# Fitting a minibinder to a Paenibacillus protein

The target is a Paenibacillus protein containing a putative pyridoxamine 5'-phosphate oxidase domain. Its site combines strands, helices and loops, which a 65-residue minibinder meets mainly with its first helix, third helix and C-terminal tail.

Target sequence: MMKTAIPEALMTLLSGENLKDKQREAFLLQTVNEDGWPHSAMISVGEVIAADPYTFRLMLWPNTMTTLNLMRSKKAQLVIIYEGLVYYIKLQMKHHSAVHSDVHTGERFSAHIHALKIDQAKYAEIETGVQVRLHNPDRVIDRWQAQVEILKHNPY

Starting binder: VPAIPEASRRVQVAAFEEWVEAYPGTESAADAQRELDRLRATTDPAEKDRLIRKLSQEHGDFFNL

Predicted complex (target, then binder):
Amino acid sequence: MMKTAIPEALMTLLSGENLKDKQREAFLLQTVNEDGWPHSAMISVGEVIAADPYTFRLMLWPNTMTTLNLMRSKKAQLVIIYEGLVYYIKLQMKHHSAVHSDVHTGERFSAHIHALKIDQAKYAEIETGVQVRLHNPDRVIDRWQAQVEILKHNPY
Amino acid sequence: VPAIPEASRRVQVAAFEEWVEAYPGTESAADAQRELDRLRATTDPAEKDRLIRKLSQEHGDFFNL
């Protein structure tokens, strides 16, 4: 079965490096509820990395609707709007073990691309995706650094 | 359903308390505060876990940001 490679722009964006410079970025993670309705959440560069050219790794808050949907369906769509393009990334998800420490809690996942569509506006130019401003950036970036360290070196 | 480890309980409760304290004027925060008050009042470990899971299901997605 042919593997779909992660686009190079996303390998850079989701490298787990330069988190401070990427702190304004937010992405949509879409899942399907038990009743069939779509569910949307936002995640950041601290919750998802491109671990290798074919694999994403994610750490997500436990027991959310998103996390429960992922454990059940093993499917998600990650939507990234970046540098004028929209990436529609259908993911096949695999759940690993949770993290429970004095500082961190989360569920770990790995994912590979089931299908990828890259698109752009036809009669407009996309100026930006979702942009956020962190209220306490140093604290959040420290948490993201620790999460990324776990995903890189203790991903299961 | 396995019990939530104690360290994870503390981290999760602290995150919800901090959020509710920062944004006290919203309907979402008021709902979460009611669940936190129930959590504080109960001594039953299984009921504590149920309430933490409810908070996470209803309000937890935005901790991924």

Every structure and outcome here is a computed prediction, with no experimental test behind it. Each step edits the baseline, meaning the best design so far.

## The first helix

Binder V11 rests against target V103 and T105. Does V11→I send predicted binding up, down or nowhere? Nowhere, and the baseline stays. Isoleucine also reaches target H104, apparently to little effect.

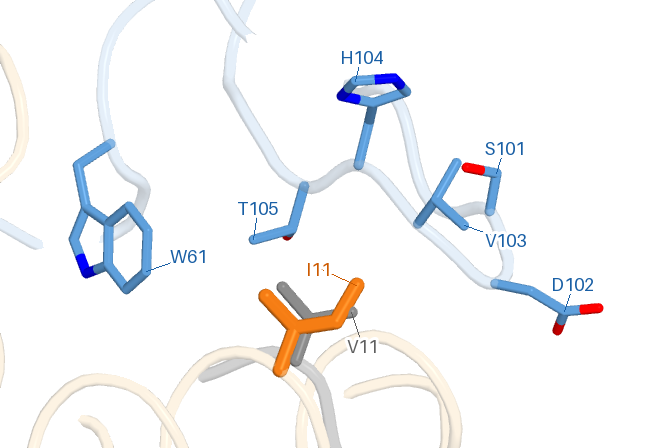
V11→I near target V103, H104 and T105, with the old side chain gray, the new one orange and target residues blue. Here and below, any dashes link polar atoms that lie close in one sampled model; a bond that most other predictions lack is treated as absent in the text.

Binder E18 forms a salt bridge with target R139. Is the E18→H variant a weaker or stronger partner? Neither, by prediction. Histidine only grazes R139, suggesting that the bridge is dispensable in this design.

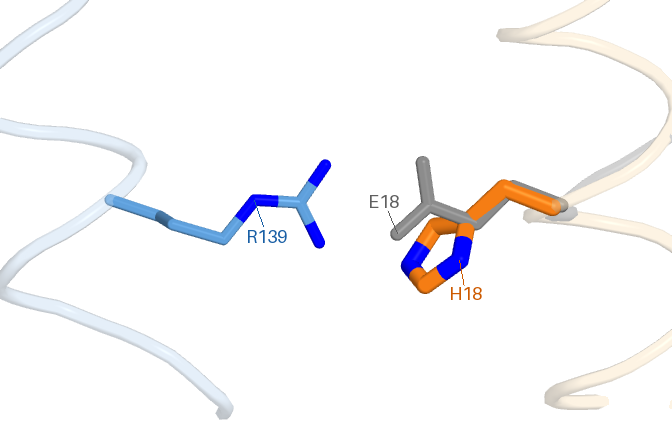
E18→H beside target R139.

## The third helix and the binder's loops

Binder Q57 touches target L68 and shares a backbone hydrogen bond with target N63, while binder N64 touches target L60 and bonds to the backbone of target W61. Is Q57→M with N64→K beneficial? No, it is computed to be inconsequential. Methionine keeps its position's contacts and adds target T64 and M65. Lysine trades the backbone bond for a salt bridge with target E47, so gains and losses may cancel.

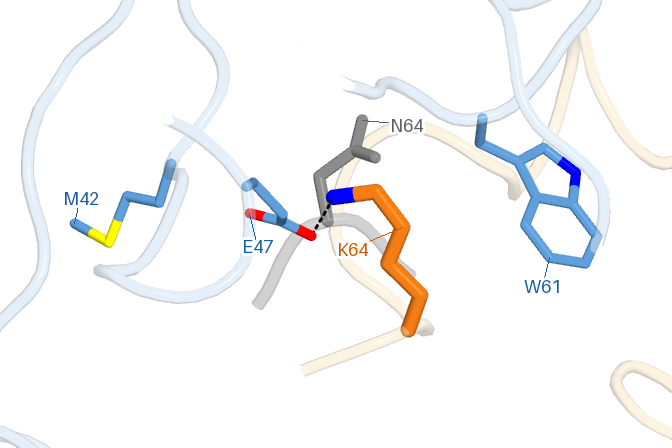
N64→K near target M42, E47 and W61, with the old binder laid onto the new pose.

Binder Y23 leans on target H135 and hydrogen-bonds to it. Is Y23→R favourable? The prediction is neutral. Arginine finds no lasting partner, so the tyrosine's contact probably contributes little.

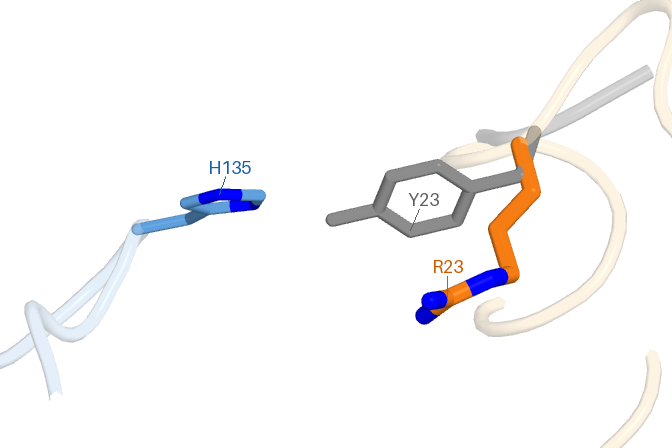
Y23→R beside target H135.

In the binder's tail, F63 lies against target W61. Which way does F63→M move predicted binding? Up, making this the baseline. Methionine still touches W61, and binder F16 joins it. Binder L65 shifts from target M42 to S44 and E47, while binder Y23 loses its hydrogen bond. A flexible side chain may let its neighbours settle better.

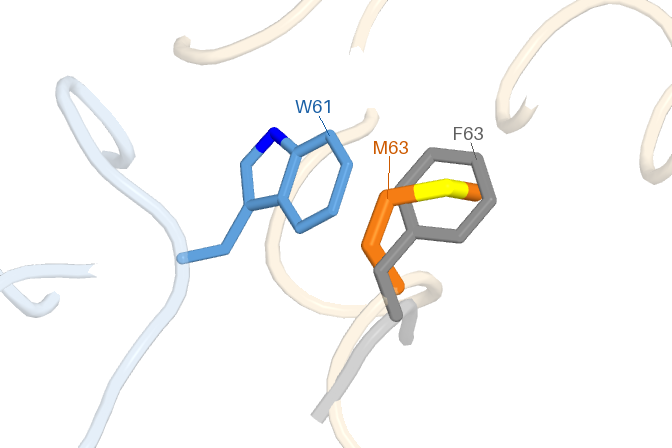
F63→M against target W61.

## The target loops around S101 and T64

Binder A7 touches target D102. Does A7→Y make a weaker or stronger partner? Apparently neither in the model, so alanine stays. Tyrosine lies against target H100 and S101 instead, where extra bulk seems to earn little.

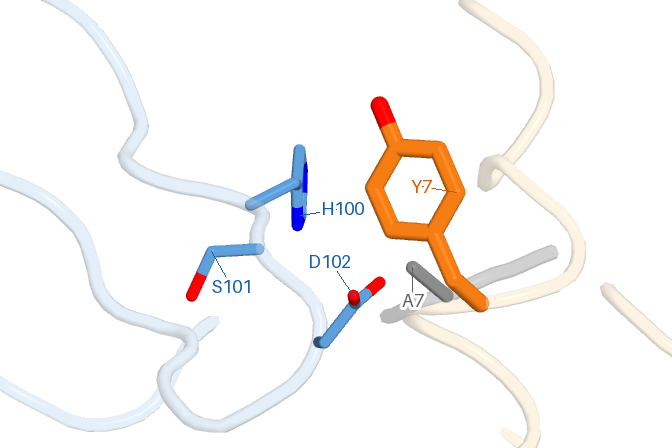
A7→Y beside target H100, S101 and D102.

Binder D61 hydrogen-bonds to target H39 and T66 and touches A41. Can D61→E be called beneficial? Yes, predicted binding improves, and the edit is kept. Glutamate retains those bonds, rests against target H39 and T64, and bonds to the backbone of target M65 and T66. Its extra carbon probably brings the carboxylate within reach of the backbone NH groups. Binder S56 also gains a bond to the backbone of target P62.

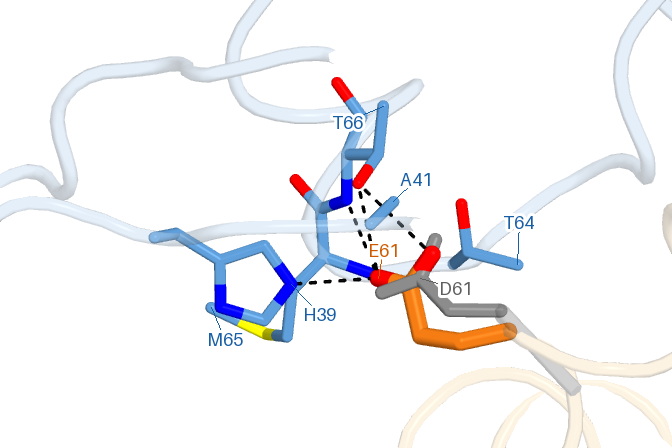
D61→E among target H39, A41, T64, M65 and T66.

Binder A7 now only brushes target S101 and D102, and binder Q57 still meets target N63 and L68. Is A7→N with Q57→R favourable? Yes, the prediction improves, and both enter the baseline. Asparagine settles against S101, while arginine keeps the backbone bond to N63 and moves from L68 to target M65. Better packing at either position could be responsible.

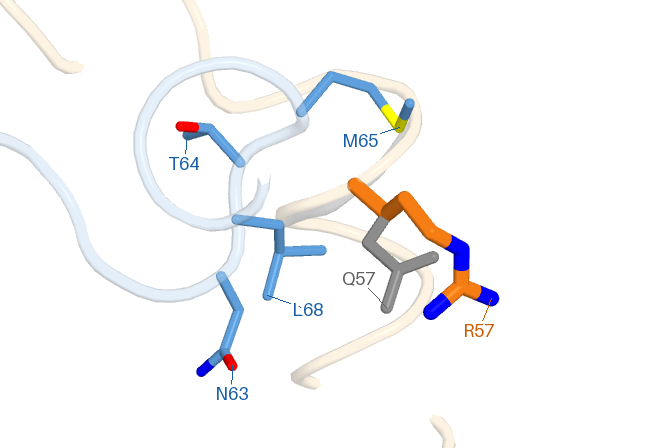
Q57→R near target N63, T64, M65 and L68.

Binder S56 hydrogen-bonds to target W61 and the P62 backbone, and touches N63. Is predicted binding up, down or flat with S56→T? Sharply down. Threonine touches target N63 and T64 but makes neither bond, and binder Q12, F16 and R53 lose contacts too. The added methyl probably forces the hydroxyl out of position.

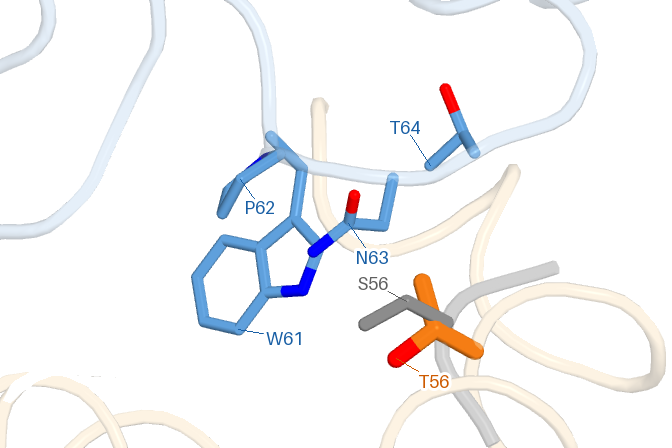
S56→T beside target W61, P62, N63 and T64.

## The tail

Binder L65 touches target M42, S44 and V132, and its backbone bonds to target E47 and R143. Is the L65→V variant weaker or stronger? It is predicted to bind about equally, so leucine stays. Valine touches target M42 and I43 and keeps the backbone bonds, which may matter more than side-chain size.

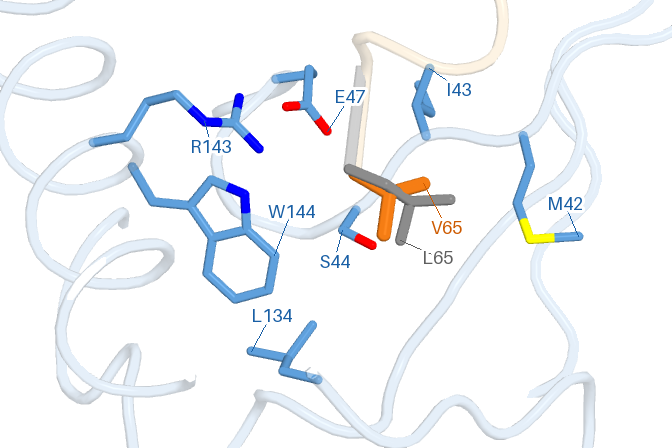
L65→V among target M42, I43, S44, E47 and R143.

Binder E61 bonds to target H39, T66 and the M65–T66 backbone. Does E61→V benefit binding? No, it is predicted to be very detrimental. Valine touches only target A41, and the tail loses contacts with target M42 and E47. The likely cause is that a hydrocarbon side chain cannot accept hydrogen bonds.

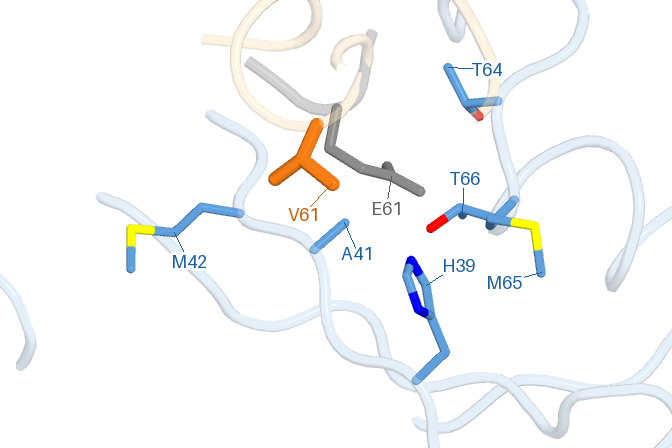
E61→V among target H39, A41, M65 and T66.

## The binder's N-terminal region

Binder N7 touches target S101, and binder F16 touches target W61. Is N7→I with F16→V favourable? No, the prediction is strongly unfavourable. Isoleucine spreads across target H100, S101 and D102, but valine has no stable contact, and binder F62 leaves target M42. Losing the aromatic ring beside W61 is a plausible cause, though neither edit is tried alone.

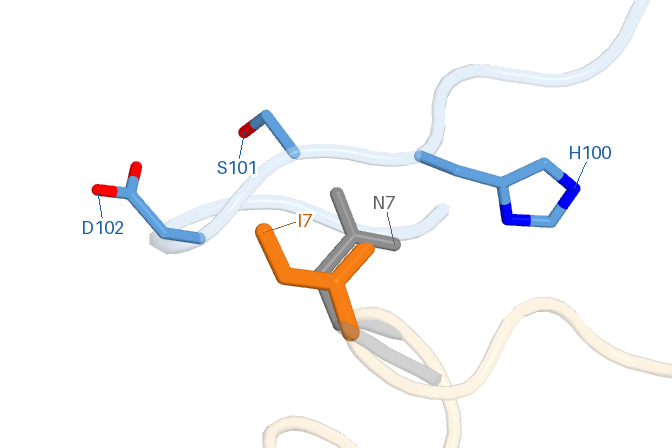
N7→I beside target H100, S101 and D102.

Binder Q12 sits against target W61 and T105. Where does Q12→Y take predicted binding? Down. Tyrosine keeps those contacts, adds target P62 and bonds to target N63, but binder S8 loses its bond to T105. The ring may fit only by disturbing the helix's seating.

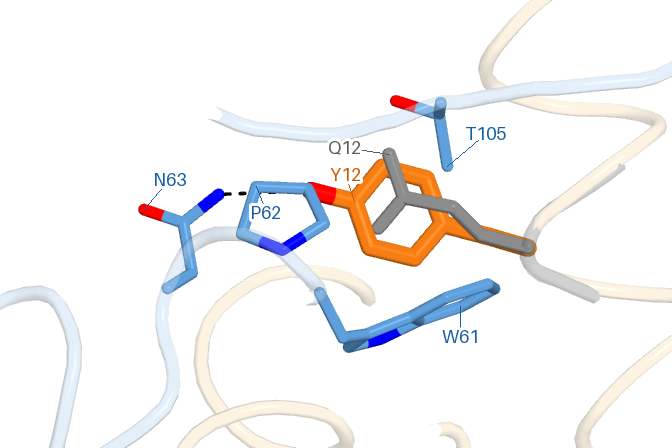
Q12→Y among target W61, P62, N63 and T105.

Binder P5 rests on target H100. Does P5→V make a weaker or stronger partner? Weaker, the model suggests. Valine still touches H100, while binder R57 slips from target M65 to L68. The contacts offer no clear explanation, though proline's rigidity may help.

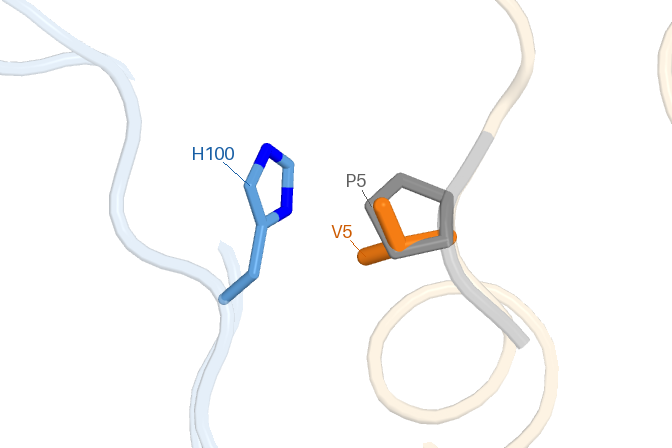
P5→V against target H100.

## The target's W61 and the wider site

Binder P5 meets target H100, while binder N64 touches target E47 and L60 and bonds to the W61 backbone. Is P5→Q with N64→H beneficial? No, computed binding is far worse. Glutamine still touches H100. Histidine touches E47, L60 and W61, and its backbone bonds to target W144, but the bond to W61 disappears. So do those from binder S8 to H100 and binder L65 to E47. These losses may explain the drop, with either edit potentially to blame.

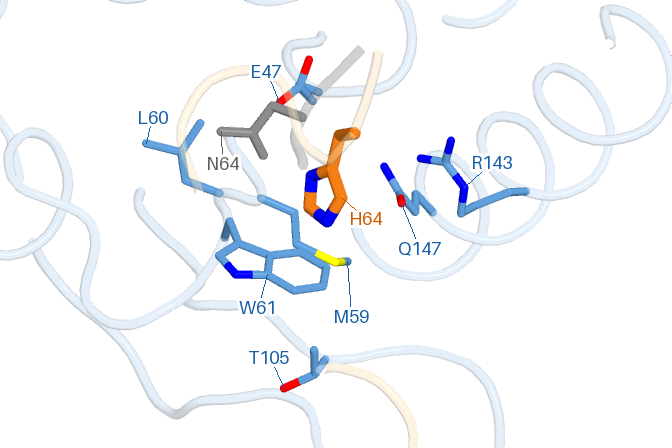
N64→H near target E47, L60 and W61.

Binder E61 is hydrogen-bonded to target H39, M65 and T66. Would E61→W be favourable? No, it is predicted to be highly unfavourable. The new tryptophan merely skims target M42. Like valine, it cannot replace the carboxylate's bonds, and it is probably too large as well.

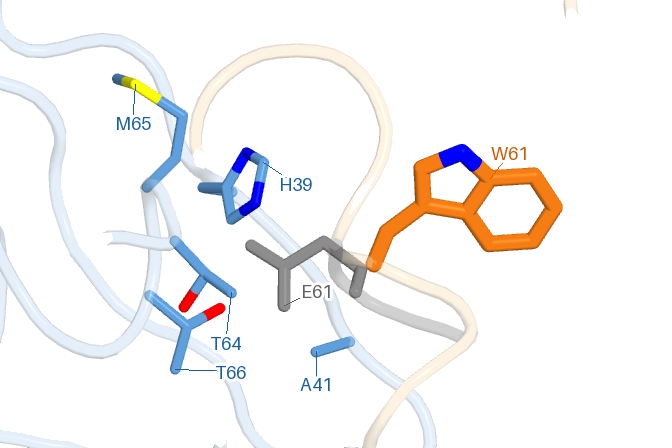
E61→W near target H39, A41, M65 and T66.

Binder M63 lies against target W61. Does M63→L raise predicted binding, lower it or leave it flat? It lowers it. Leucine keeps that contact, but binder F62 loses target M42. Given the earlier result with phenylalanine, this spot seems to prefer a slim, unbranched chain.

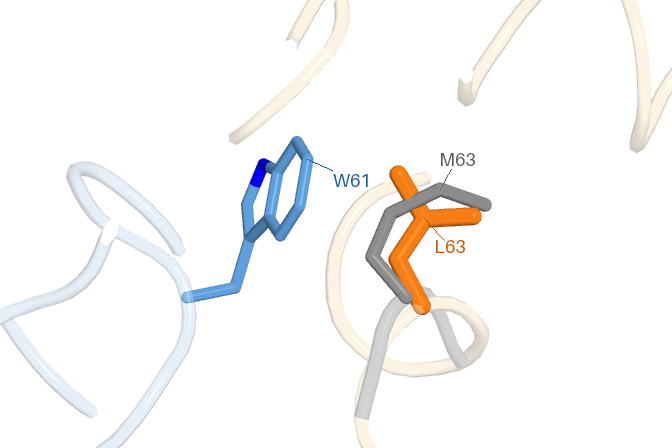
M63→L against target W61.

Binder Q12 touches target W61 and T105. Is the Q12→D variant a weaker or stronger partner? Much weaker, by prediction. The binder cannot be placed reliably, so its new contacts are unknown. A short, charged side chain may be costly to bury here.

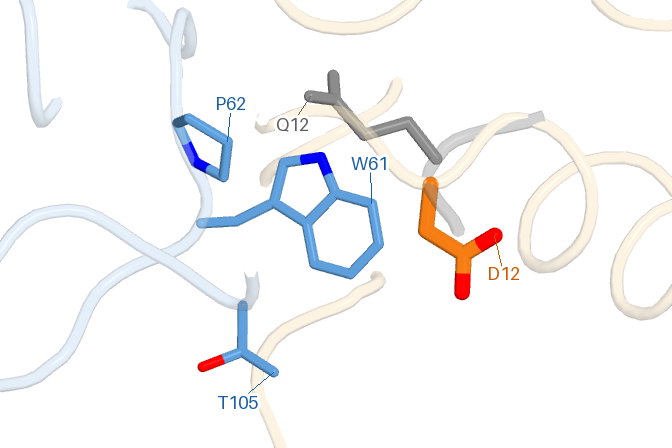
Q12→D with target W61, P62 and T105.

Binder E18 pairs its charge with target R139, and binder R53 touches target N63. Can E18→F with R53→A be regarded as beneficial? No, it is modelled as detrimental. Both new residues touch the same partners, but the salt bridge goes and binder R57 leaves target M65, while binder M63 gains a backbone bond to target R143. Since histidine is tolerated at position 18, the lost bridge alone is an unlikely explanation.

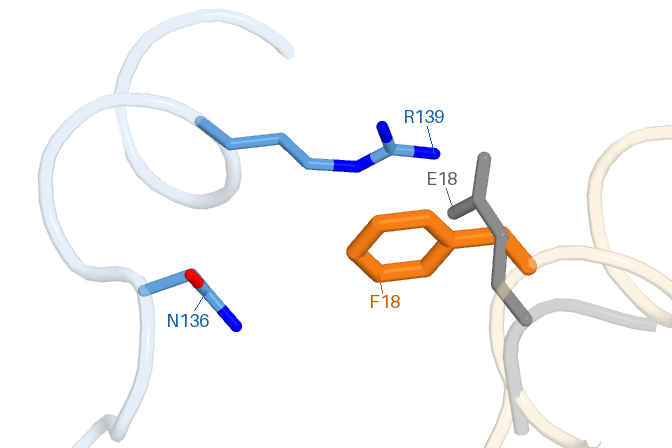
E18→F beside target N136 and R139.

## What this target wants

The best design carries A7→N, Q57→R, D61→E and F63→M. It is predicted to bind far better than the starting binder, with a confidently modelled interface.

Final binder: VPAIPENSRRVQVAAFEEWVEAYPGTESAADAQRELDRLRATTDPAEKDRLIRKLSREHGEFMNL

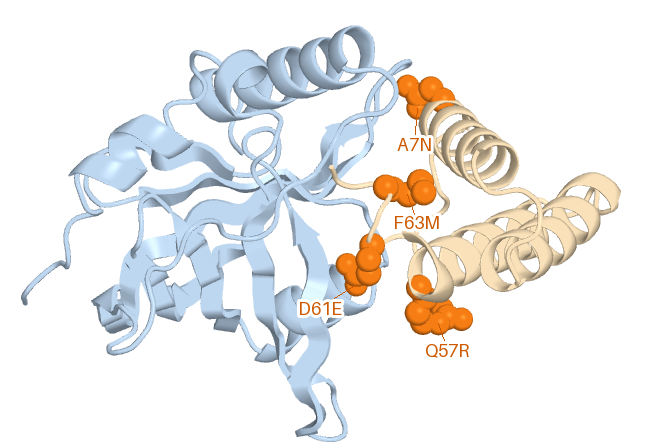
The whole final complex, with the target pale blue, the binder pale orange and side chains that differ from the start as orange spheres.

The predictions favour precise hydrogen bonding along the target's W61–T66 stretch. That means glutamate at binder position 61, long enough to reach both target H39 and the M65–T66 backbone, and a small serine at binder position 56. Around target W61, they favour flexible methionine at binder position 63, neutral glutamine at 12 and possibly an aromatic ring at 16. Proline is preferred over valine at binder position 5, while binder N7 and R57 are supported only as a pair.

Binder positions 11, 18, 23 and 65 each tolerate the single edit tried there. The predictions argue against hydrophobic replacements at binder position 61, branching at 56 or 63, and a bulky ring or short acid at 12. They give little reward for extra contacts that cost an established hydrogen bond.